Nanobody mutations against an oncomodulin-like protein

The target is an oncomodulin-like protein from neobatrachian frogs, possibly a single domain of it. The site combines a partly hydrophobic helical surface with a neighboring polar loop.

Target sequence: MYKNTYYTENTGSRYKMTSYLSECNIDAALSECKEPGTFKAMKFFRTSEISKLAPAQVKEIFKLLDSNGDESLDKEDVAVFLQKFQSTARSLTDQEICGFFAEGDPNNDGKIGVNEFQDMVLKSAKE

Starting nanobody: EVQLVESGGGLVKPGGSLRLSCAASGFLDDILLMAWFRQAPGKEREFVSAITVGGLTFYVDSVKGRFTISRDNAKNSLYLQMNSLRAEDTAVYYCAAFRLGRTYSNEGTYWGQGTLVTVSS

Predicted structure:
């Protein structure tokens, strides 16, 4: 089986993200949280302009984040959140993941559904 | 409004164990996240562990596998079981509580007074 060396990175997620978001905005958001401990979901959504997307587009972003396709984001999905925008990006620290769930999991079931994710995005637009 | 009282700190030799407790009282209705932070002399306060009311847990890498956080919602208590203690775990340990949607904000964040853990030969 031949390996396509032009796509050794996880470029599939990034390319799909650019259907909704500019590469410049994605790169700015990644740059703001490059150092461990500096990621905040609300700020990322604003800088990337996820906060400006229509609800149907936010659902498409959610699907790209949902690694196992079970219609929820679990701790493992959130840990690799940045990698969906750039495959070489860092994993989130546990403290950063904790903050994400504190914003997005009000029913405390350890999962973030599409409605909760849309509420997070809506909140980011108001801040 | 919310009071947090830590206990269980003390002096222990390397490799030893301690169990920290935090009793919460007051208006607790929307306290959904509780955590332990620590501050070593001359350092900034740092995250150690957190637990949601639903039981999802988080740990800083340096304590994973050694520390276990738990909570008893009926007793409004938070615990940290600390095993295989090392000199670098020496710090004042603080219990923290966060209201829904207010993680790490000034509003809705409550802190205890701290309990000293010293790990020394």
């Amino acid at each position: 089986m031949y390996k396509n060396t032009y796509y050794t990175e996880n470029t599939g997620s990034r390319y799909k993200m650019t259907s909704y978001l500019s590469e410049c905005n994605i790169d700015a958001a990644l740059s703001e949280c490059k150092e461990p401990g500096t990621f905040k979901a609300m700020k990322f959504f604003r800088t990337s302009e996820i906060s400006k997307l229509a609800p149907a587009q936010v659902k498409e972003i959610f699907k790209l984040l949902d690694s196992n396709g079970d219609e929820s984001l679990d701790k493992e999905d959130v840990a690799v959140f940045l990698q969906k925008f750039q495959s070489t990006a860092r994993s989130l620290t546990d403290q950063e993941i904790c903050g994400f769930f504190a914003e997005g999991d009000p029913n405390n079931d350890g999962k973030i559904g599409v409605n909760e994710f849309q509420d997070m995005v809506l909140k980011s637009a108001k801040e | 409004e919310v009071q947090l009282v830590e206990s269980g700190g003390g002096l222990v030799k390397p490799g030893g164990s301690l169990r920290l407790s935090c009793a919460a009282s007051g208006f607790l209705d929307d306290i959904l996240l509780m955590a332990w932070f620590r501050q070593a002399p001359g350092k900034e306060r740092e995250f150690v562990s957190a637990i949601t009311v639903g039981g999802l847990t988080f740990y800083v890498d340096s304590v994973k596998g050694r520390f276990t956080i738990s909570r008893d919602n009926a007793k409004n208590s938070l615990y940290l079981q600390m095993n295989s203690l090392r000199a670098e775990d020496t710090a004042v340990y603080y219990c923290a509580a966060f209201r829904l949607g207010r993680t790490y904000s000034n509003e809705g964040t409550y802190w205890g007074q701290g309990t000293l853990v010293t790990v020394s030969s």

The target's helices contribute Lys75, Asp94, Gln95, Ile97, Cys98, Phe101 and Ala102, and the loop adds Asp105, Pro106, Asn108 and Gly110. Numbering is sequential along each chain rather than by an antibody scheme. All structures and binding effects here are computed predictions, not measurements. Each mutant is compared with the parent sequence, the best design up to that point.

1. Q: What happens on mutating binder Tyr104 to Met in CDR3? A: Predicted binding is about the same, and the parent sequence stays. Neither side chain makes lasting contact with the target, so there is probably little to gain or lose.

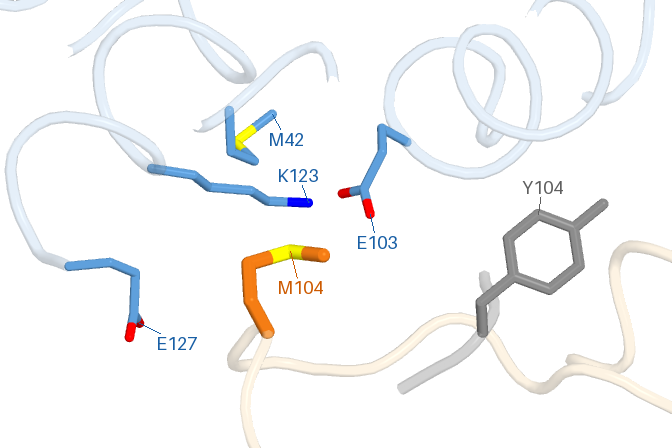
Binder Tyr104 to Met, with the old binder laid onto the new pose, showing the old side chain in gray, the new in orange and target Met42, Glu103, Lys123 and Glu127 in blue. Each close-up shows one of several predicted models, with close polar atoms joined by dashes; the text goes by what most predictions agree on, which may be fewer bonds.

2. Q: How does binder Met34 to Thr, in CDR1, fare? A: Predicted affinity is essentially unchanged, and Met34 is retained. Threonine is shorter and more polar, but neither residue steadily engages the target.

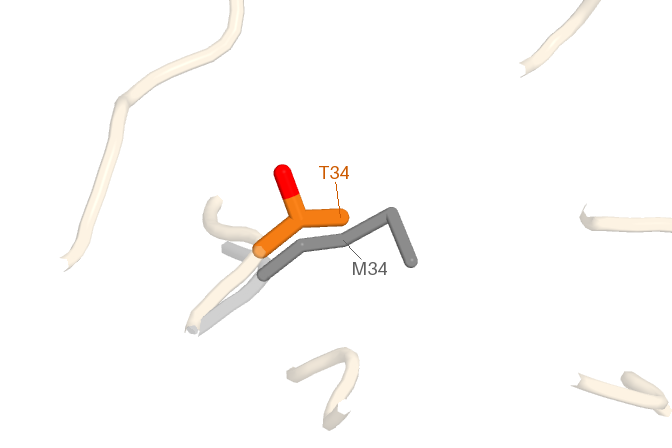
Binder Met34 to Thr, with no target residue near enough to draw.

3. Q: What does binder Phe58 to Val do in CDR2? A: It is expected to reduce affinity greatly, so Phe58 stays. The ring lies against target Lys75, Asp94, Ile97, Cys98 and Phe101, whereas the mutant cannot be placed reliably on the target. A small, branched valine probably cannot span this helical patch.

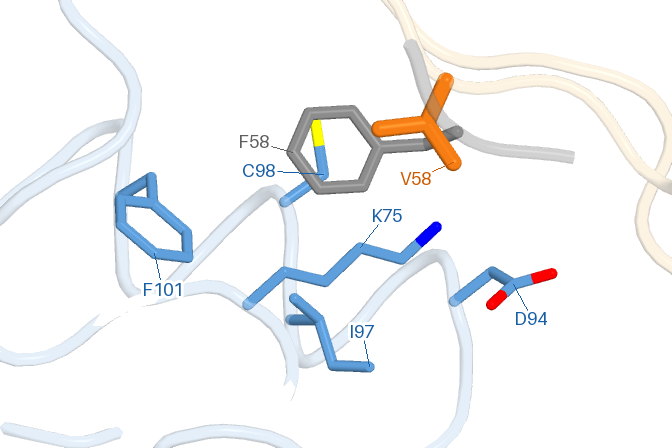
Binder Phe58 to Val beside target Lys75, Asp94, Ile97, Cys98 and Phe101.

4. Q: What if the binder combines Leu56 to Arg in CDR2 with Thr103 to Tyr in CDR3? A: Predicted binding is far weaker, and both are dropped. Binder Leu56 rests on target Lys75 and Phe101, while Thr103 has no stable partner. The mutant's pose is uncertain. Replacing a hydrophobic residue with a positive one beside a lysine is a plausible cause, but neither mutation is tested alone.

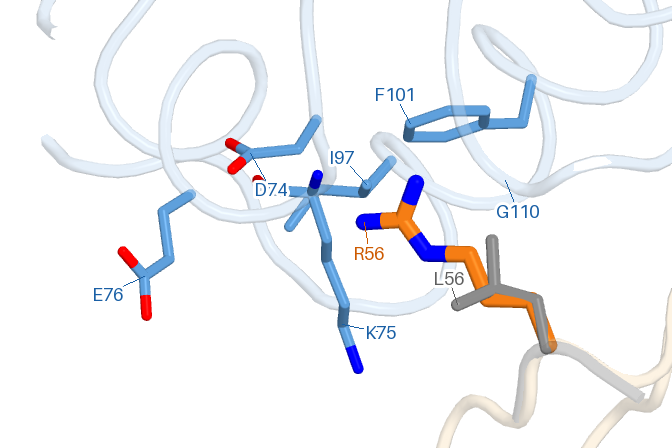
Binder Leu56 to Arg, laid onto the earlier design's pose, near target Lys75, Glu76, Ile97 and Phe101.

5. Q: What follows from binder Tyr59 to His in CDR2? A: Predicted affinity decreases sharply, so Tyr59 remains. Its backbone hydrogen-bonds to target Asp94, and the mutant has no dependable bound model. Histidine offers the same backbone, so this contact does not explain the loss.

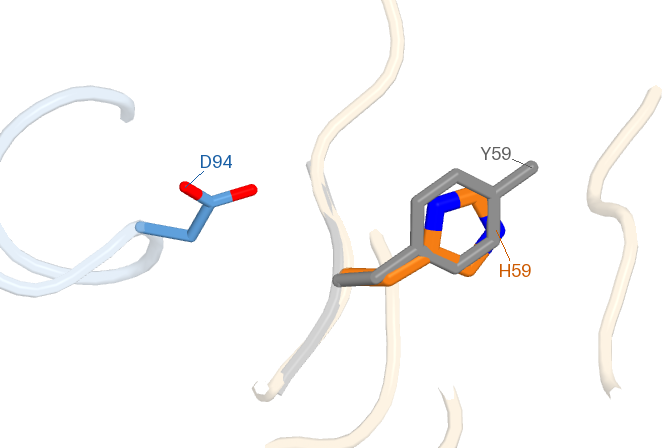
Binder Tyr59 to His, laid onto the earlier design's pose, beside target Asp94.

6. Q: How does binder Thr52 to Phe, also in CDR2, compare? A: Predicted binding is stronger, and this mutant becomes the parent sequence. Threonine has no consistent contact, while phenylalanine reaches target Cys98, Phe101 and Ala102. Covering this nonpolar patch seems to outweigh losing the contact between binder Leu33 and target Cys98.

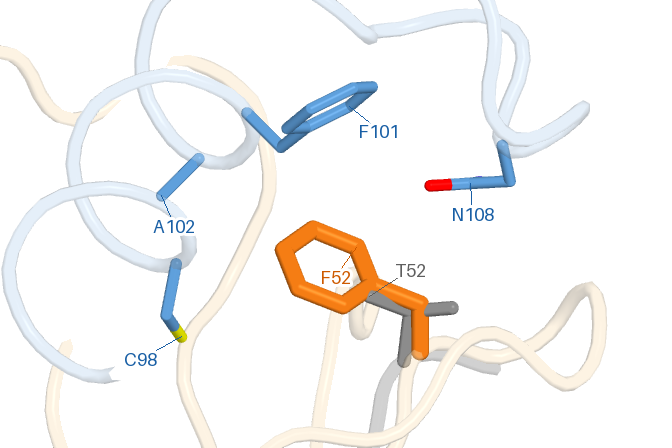
Binder Thr52 to Phe with target Cys98, Phe101, Ala102 and Asn108.

7. Q: What about taking binder Phe52 to His? A: Predicted affinity decreases, and Phe52 is kept. Histidine leaves target Cys98, Phe101 and Ala102 for Asp105 and Asn108 in the loop, while binder Leu33 returns to target Cys98. The more polar ring appears less suited to the hydrophobic patch.

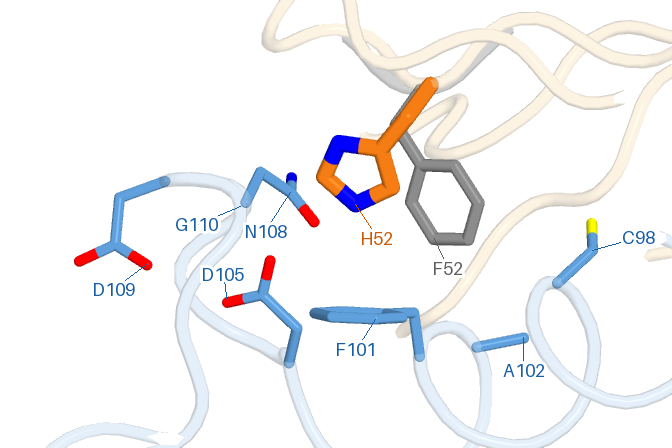
Binder Phe52 to His among target Cys98, Phe101, Ala102, Asp105 and Asn108.

8. Q: What is the effect of binder Leu100 to Arg in CDR3? A: The mutation is expected to enhance affinity and is carried forward. Leucine leans on target Pro106, whereas arginine lies against Asp105 and forms a salt bridge with it. Binder Thr103 also comes into contact with target Glu103. A long, positive side chain probably complements this acidic loop better.

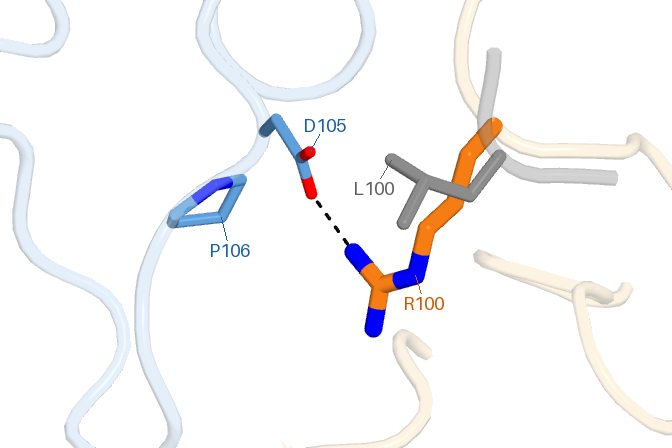
Binder Leu100 to Arg beside target Asp105 and Pro106.

9. Q: How does the binder respond to Leu32 to Tyr in CDR1 together with Phe52 to Met in CDR2? A: Predicted affinity increases, and both enter the parent sequence. Tyr32 touches target Ala102, as leucine does. In the preceding parent sequence, Phe52 covers target Cys98, Phe101, Ala102 and Pro106, of which Met52 keeps only Phe101. Binder Leu33 regains target Cys98, binder Thr103 leaves target Glu103, and binder Arg100 gains hydrogen bonds to the target backbone at Ala102 and Asp105. Flexible methionine may let its neighbors settle, but neither mutation can be credited alone.

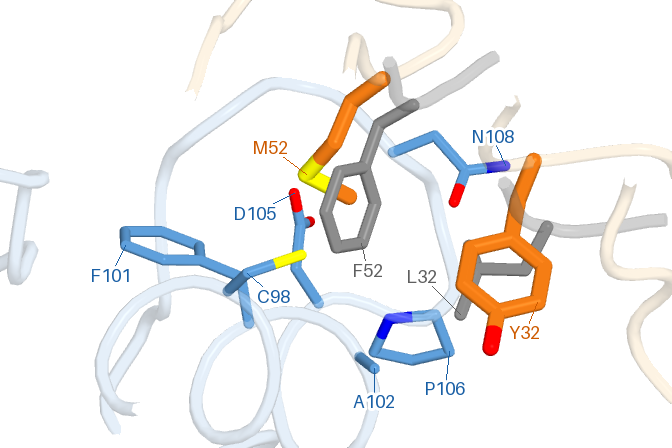
Binder Leu32 to Tyr and Phe52 to Met with target Cys98, Phe101, Ala102, Asp105 and Pro106.

10. Q: What comes of pairing binder Tyr32 to Phe with Leu33 to Phe in CDR1? A: Predicted binding is much weaker, and neither is kept. Position 32 retains target Ala102 and adds Phe101 and Asn108, including a backbone hydrogen bond to the latter, while position 33 stays on target Cys98. However, hydrogen bonds disappear from binder Arg100 to target Asn108 and from binder Arg102 to the target's Pro106 backbone. The extra packing may come at the expense of CDR3's hold on the loop.

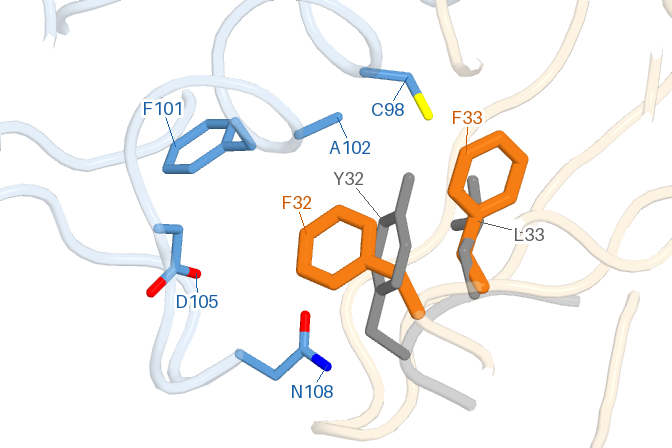
Binder Tyr32 to Phe and Leu33 to Phe with target Cys98, Phe101, Ala102 and Asn108.

11. Q: What does binder Phe58 to Tyr do in CDR2? A: Predicted affinity decreases steeply, so the parent sequence stands. Phe58 sits against target Lys75, Asp94, Ile97 and Cys98, but no trustworthy pose emerges for the mutant. Tyrosine adds only a hydroxyl, which suggests that this spot has little room for an extra polar group.

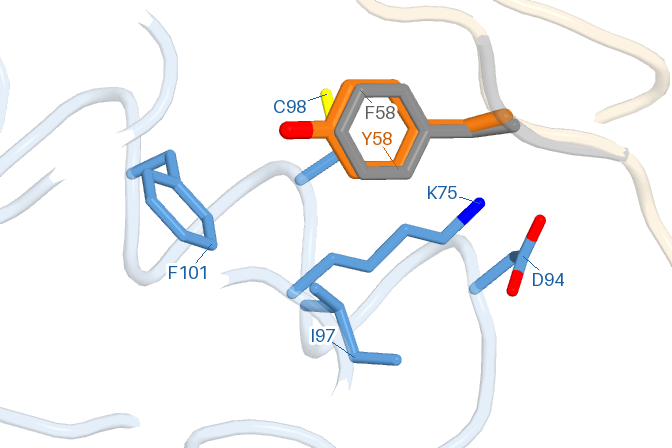
Binder Phe58 to Tyr beside target Lys75, Asp94, Ile97, Cys98 and Phe101.

12. Q: How does binder Arg100 to Tyr fare in CDR3? A: It is expected to reduce affinity substantially and is set aside. Tyrosine still touches target Pro106 but lacks arginine's hydrogen bonds to Asn108 and the Ala102 and Asp105 backbones. Binder Arg102 also loses its bond to target Pro106. New packing by binder Met52 on target Asn108 and binder Phe58 on target Phe101 apparently cannot compensate.

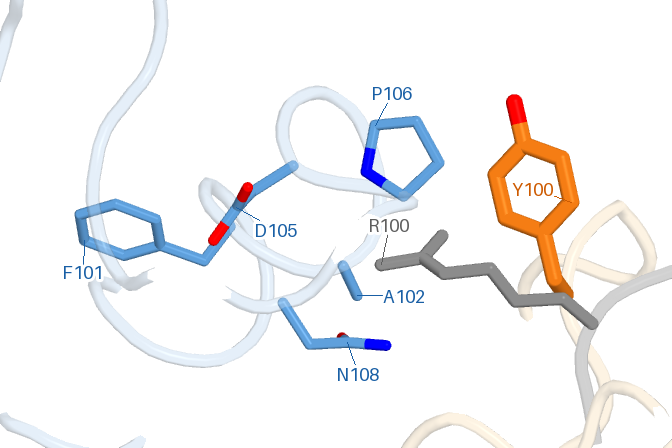
Binder Arg100 to Tyr with target Ala102, Asp105, Pro106 and Asn108.

13. Q: And binder Arg100 to Asn? A: Predicted binding is far weaker, so Arg100 stays. Asparagine keeps none of arginine's contacts, and binder Arg102 again releases target Pro106, although binder Phe58 picks up target Phe101. Asparagine can form hydrogen bonds but is probably too short to reach these partners.

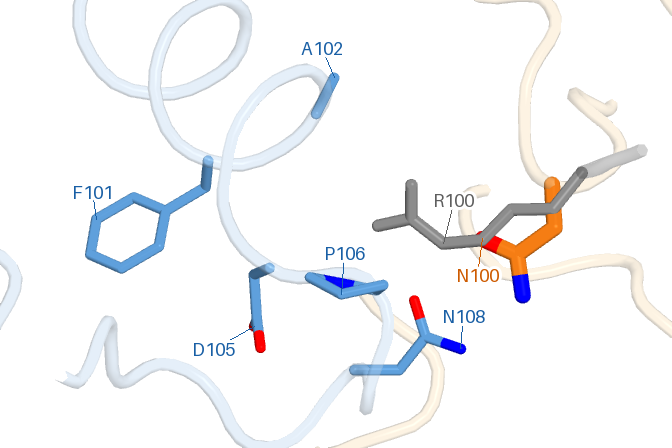
Binder Arg100 to Asn with target Ala102, Asp105, Pro106 and Asn108.

14. Q: What happens with binder Tyr32 to Arg in CDR1? A: Predicted affinity decreases, and Tyr32 is retained. The side chain trades target Ala102 for Asn108. Binder Arg100 loses its hydrogen bonds to target Asp105 and Asn108, and binder Arg102 its bond to target Pro106. Another arginine may crowd or repel those already at the loop.

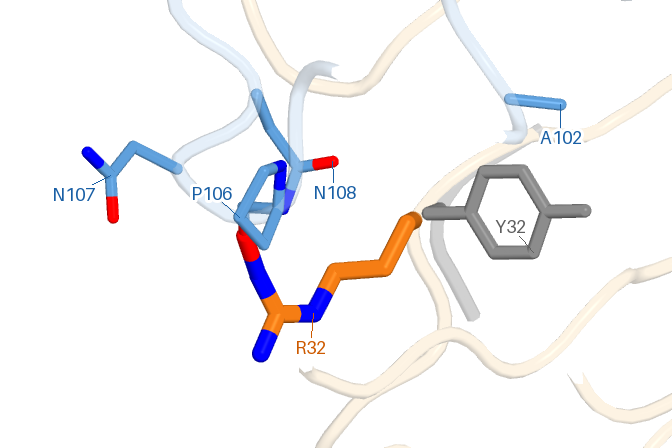
Binder Tyr32 to Arg near target Ala102, Pro106, Asn107 and Asn108.

15. Q: What if binder Arg100 to Tyr comes with Thr109 to Asp, both in CDR3? A: Predicted binding is weaker, and the parent sequence is unchanged. Tyr100 keeps only the contact with target Pro106, and the hydrogen bonds from binder positions 100 and 102 vanish. Binder Tyr104 now meets target Gly99. The loss is milder than with Tyr100 alone, but position 109 makes no steady contact either way, so any benefit is presumably indirect.

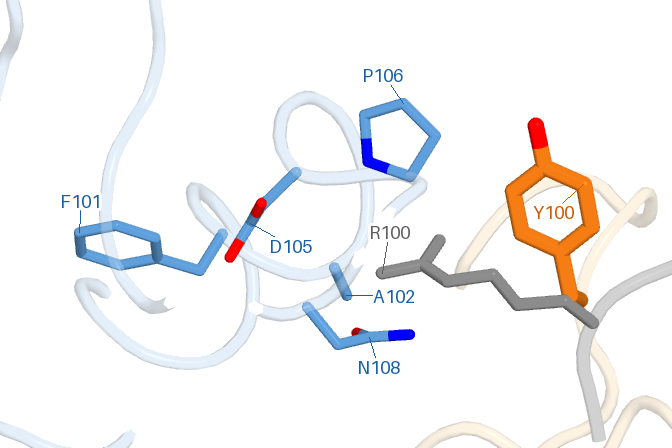
Binder Arg100 to Tyr in the double mutant, with target Ala102, Asp105, Pro106 and Asn108.

The best design is mutant 9, whose predicted binding is far stronger than the start's and whose interface is confidently modelled. Relative to the start, it carries Leu32 to Tyr, Thr52 to Met and Leu100 to Arg.

Final nanobody: EVQLVESGGGLVKPGGSLRLSCAASGFLDDIYLMAWFRQAPGKEREFVSAIMVGGLTFYVDSVKGRFTISRDNAKNSLYLQMNSLRAEDTAVYYCAAFRRGRTYSNEGTYWGQGTLVTVSS

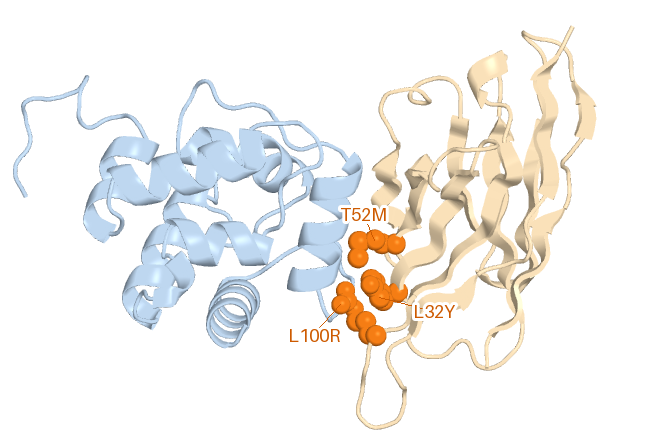
The final complex, with the target pale blue, the binder pale orange and side chains that differ from the start as orange spheres.

On the target's helices, the predictions favor hydrophobic cover: phenylalanine at binder position 58, with Leu56 and a sizeable nonpolar residue at 52 against target Phe101. Binder Tyr32, Leu33 and Phe47 extend this surface over target Ala102, Cys98 and Gln95. The backbones of binder Thr57 and Tyr59 hydrogen-bond to target Lys75 and Asp94, and binder Lys64 forms a salt bridge with that same aspartate.

At the target's loop, the predictions favor a long, positive hydrogen-bond donor, binder Arg100, supported by Arg102. They disfavor valine or tyrosine at binder position 58, histidine at 52 or 59, tyrosine or asparagine at 100, and CDR1 mutations that gain contacts while costing CDR3 its hydrogen bonds.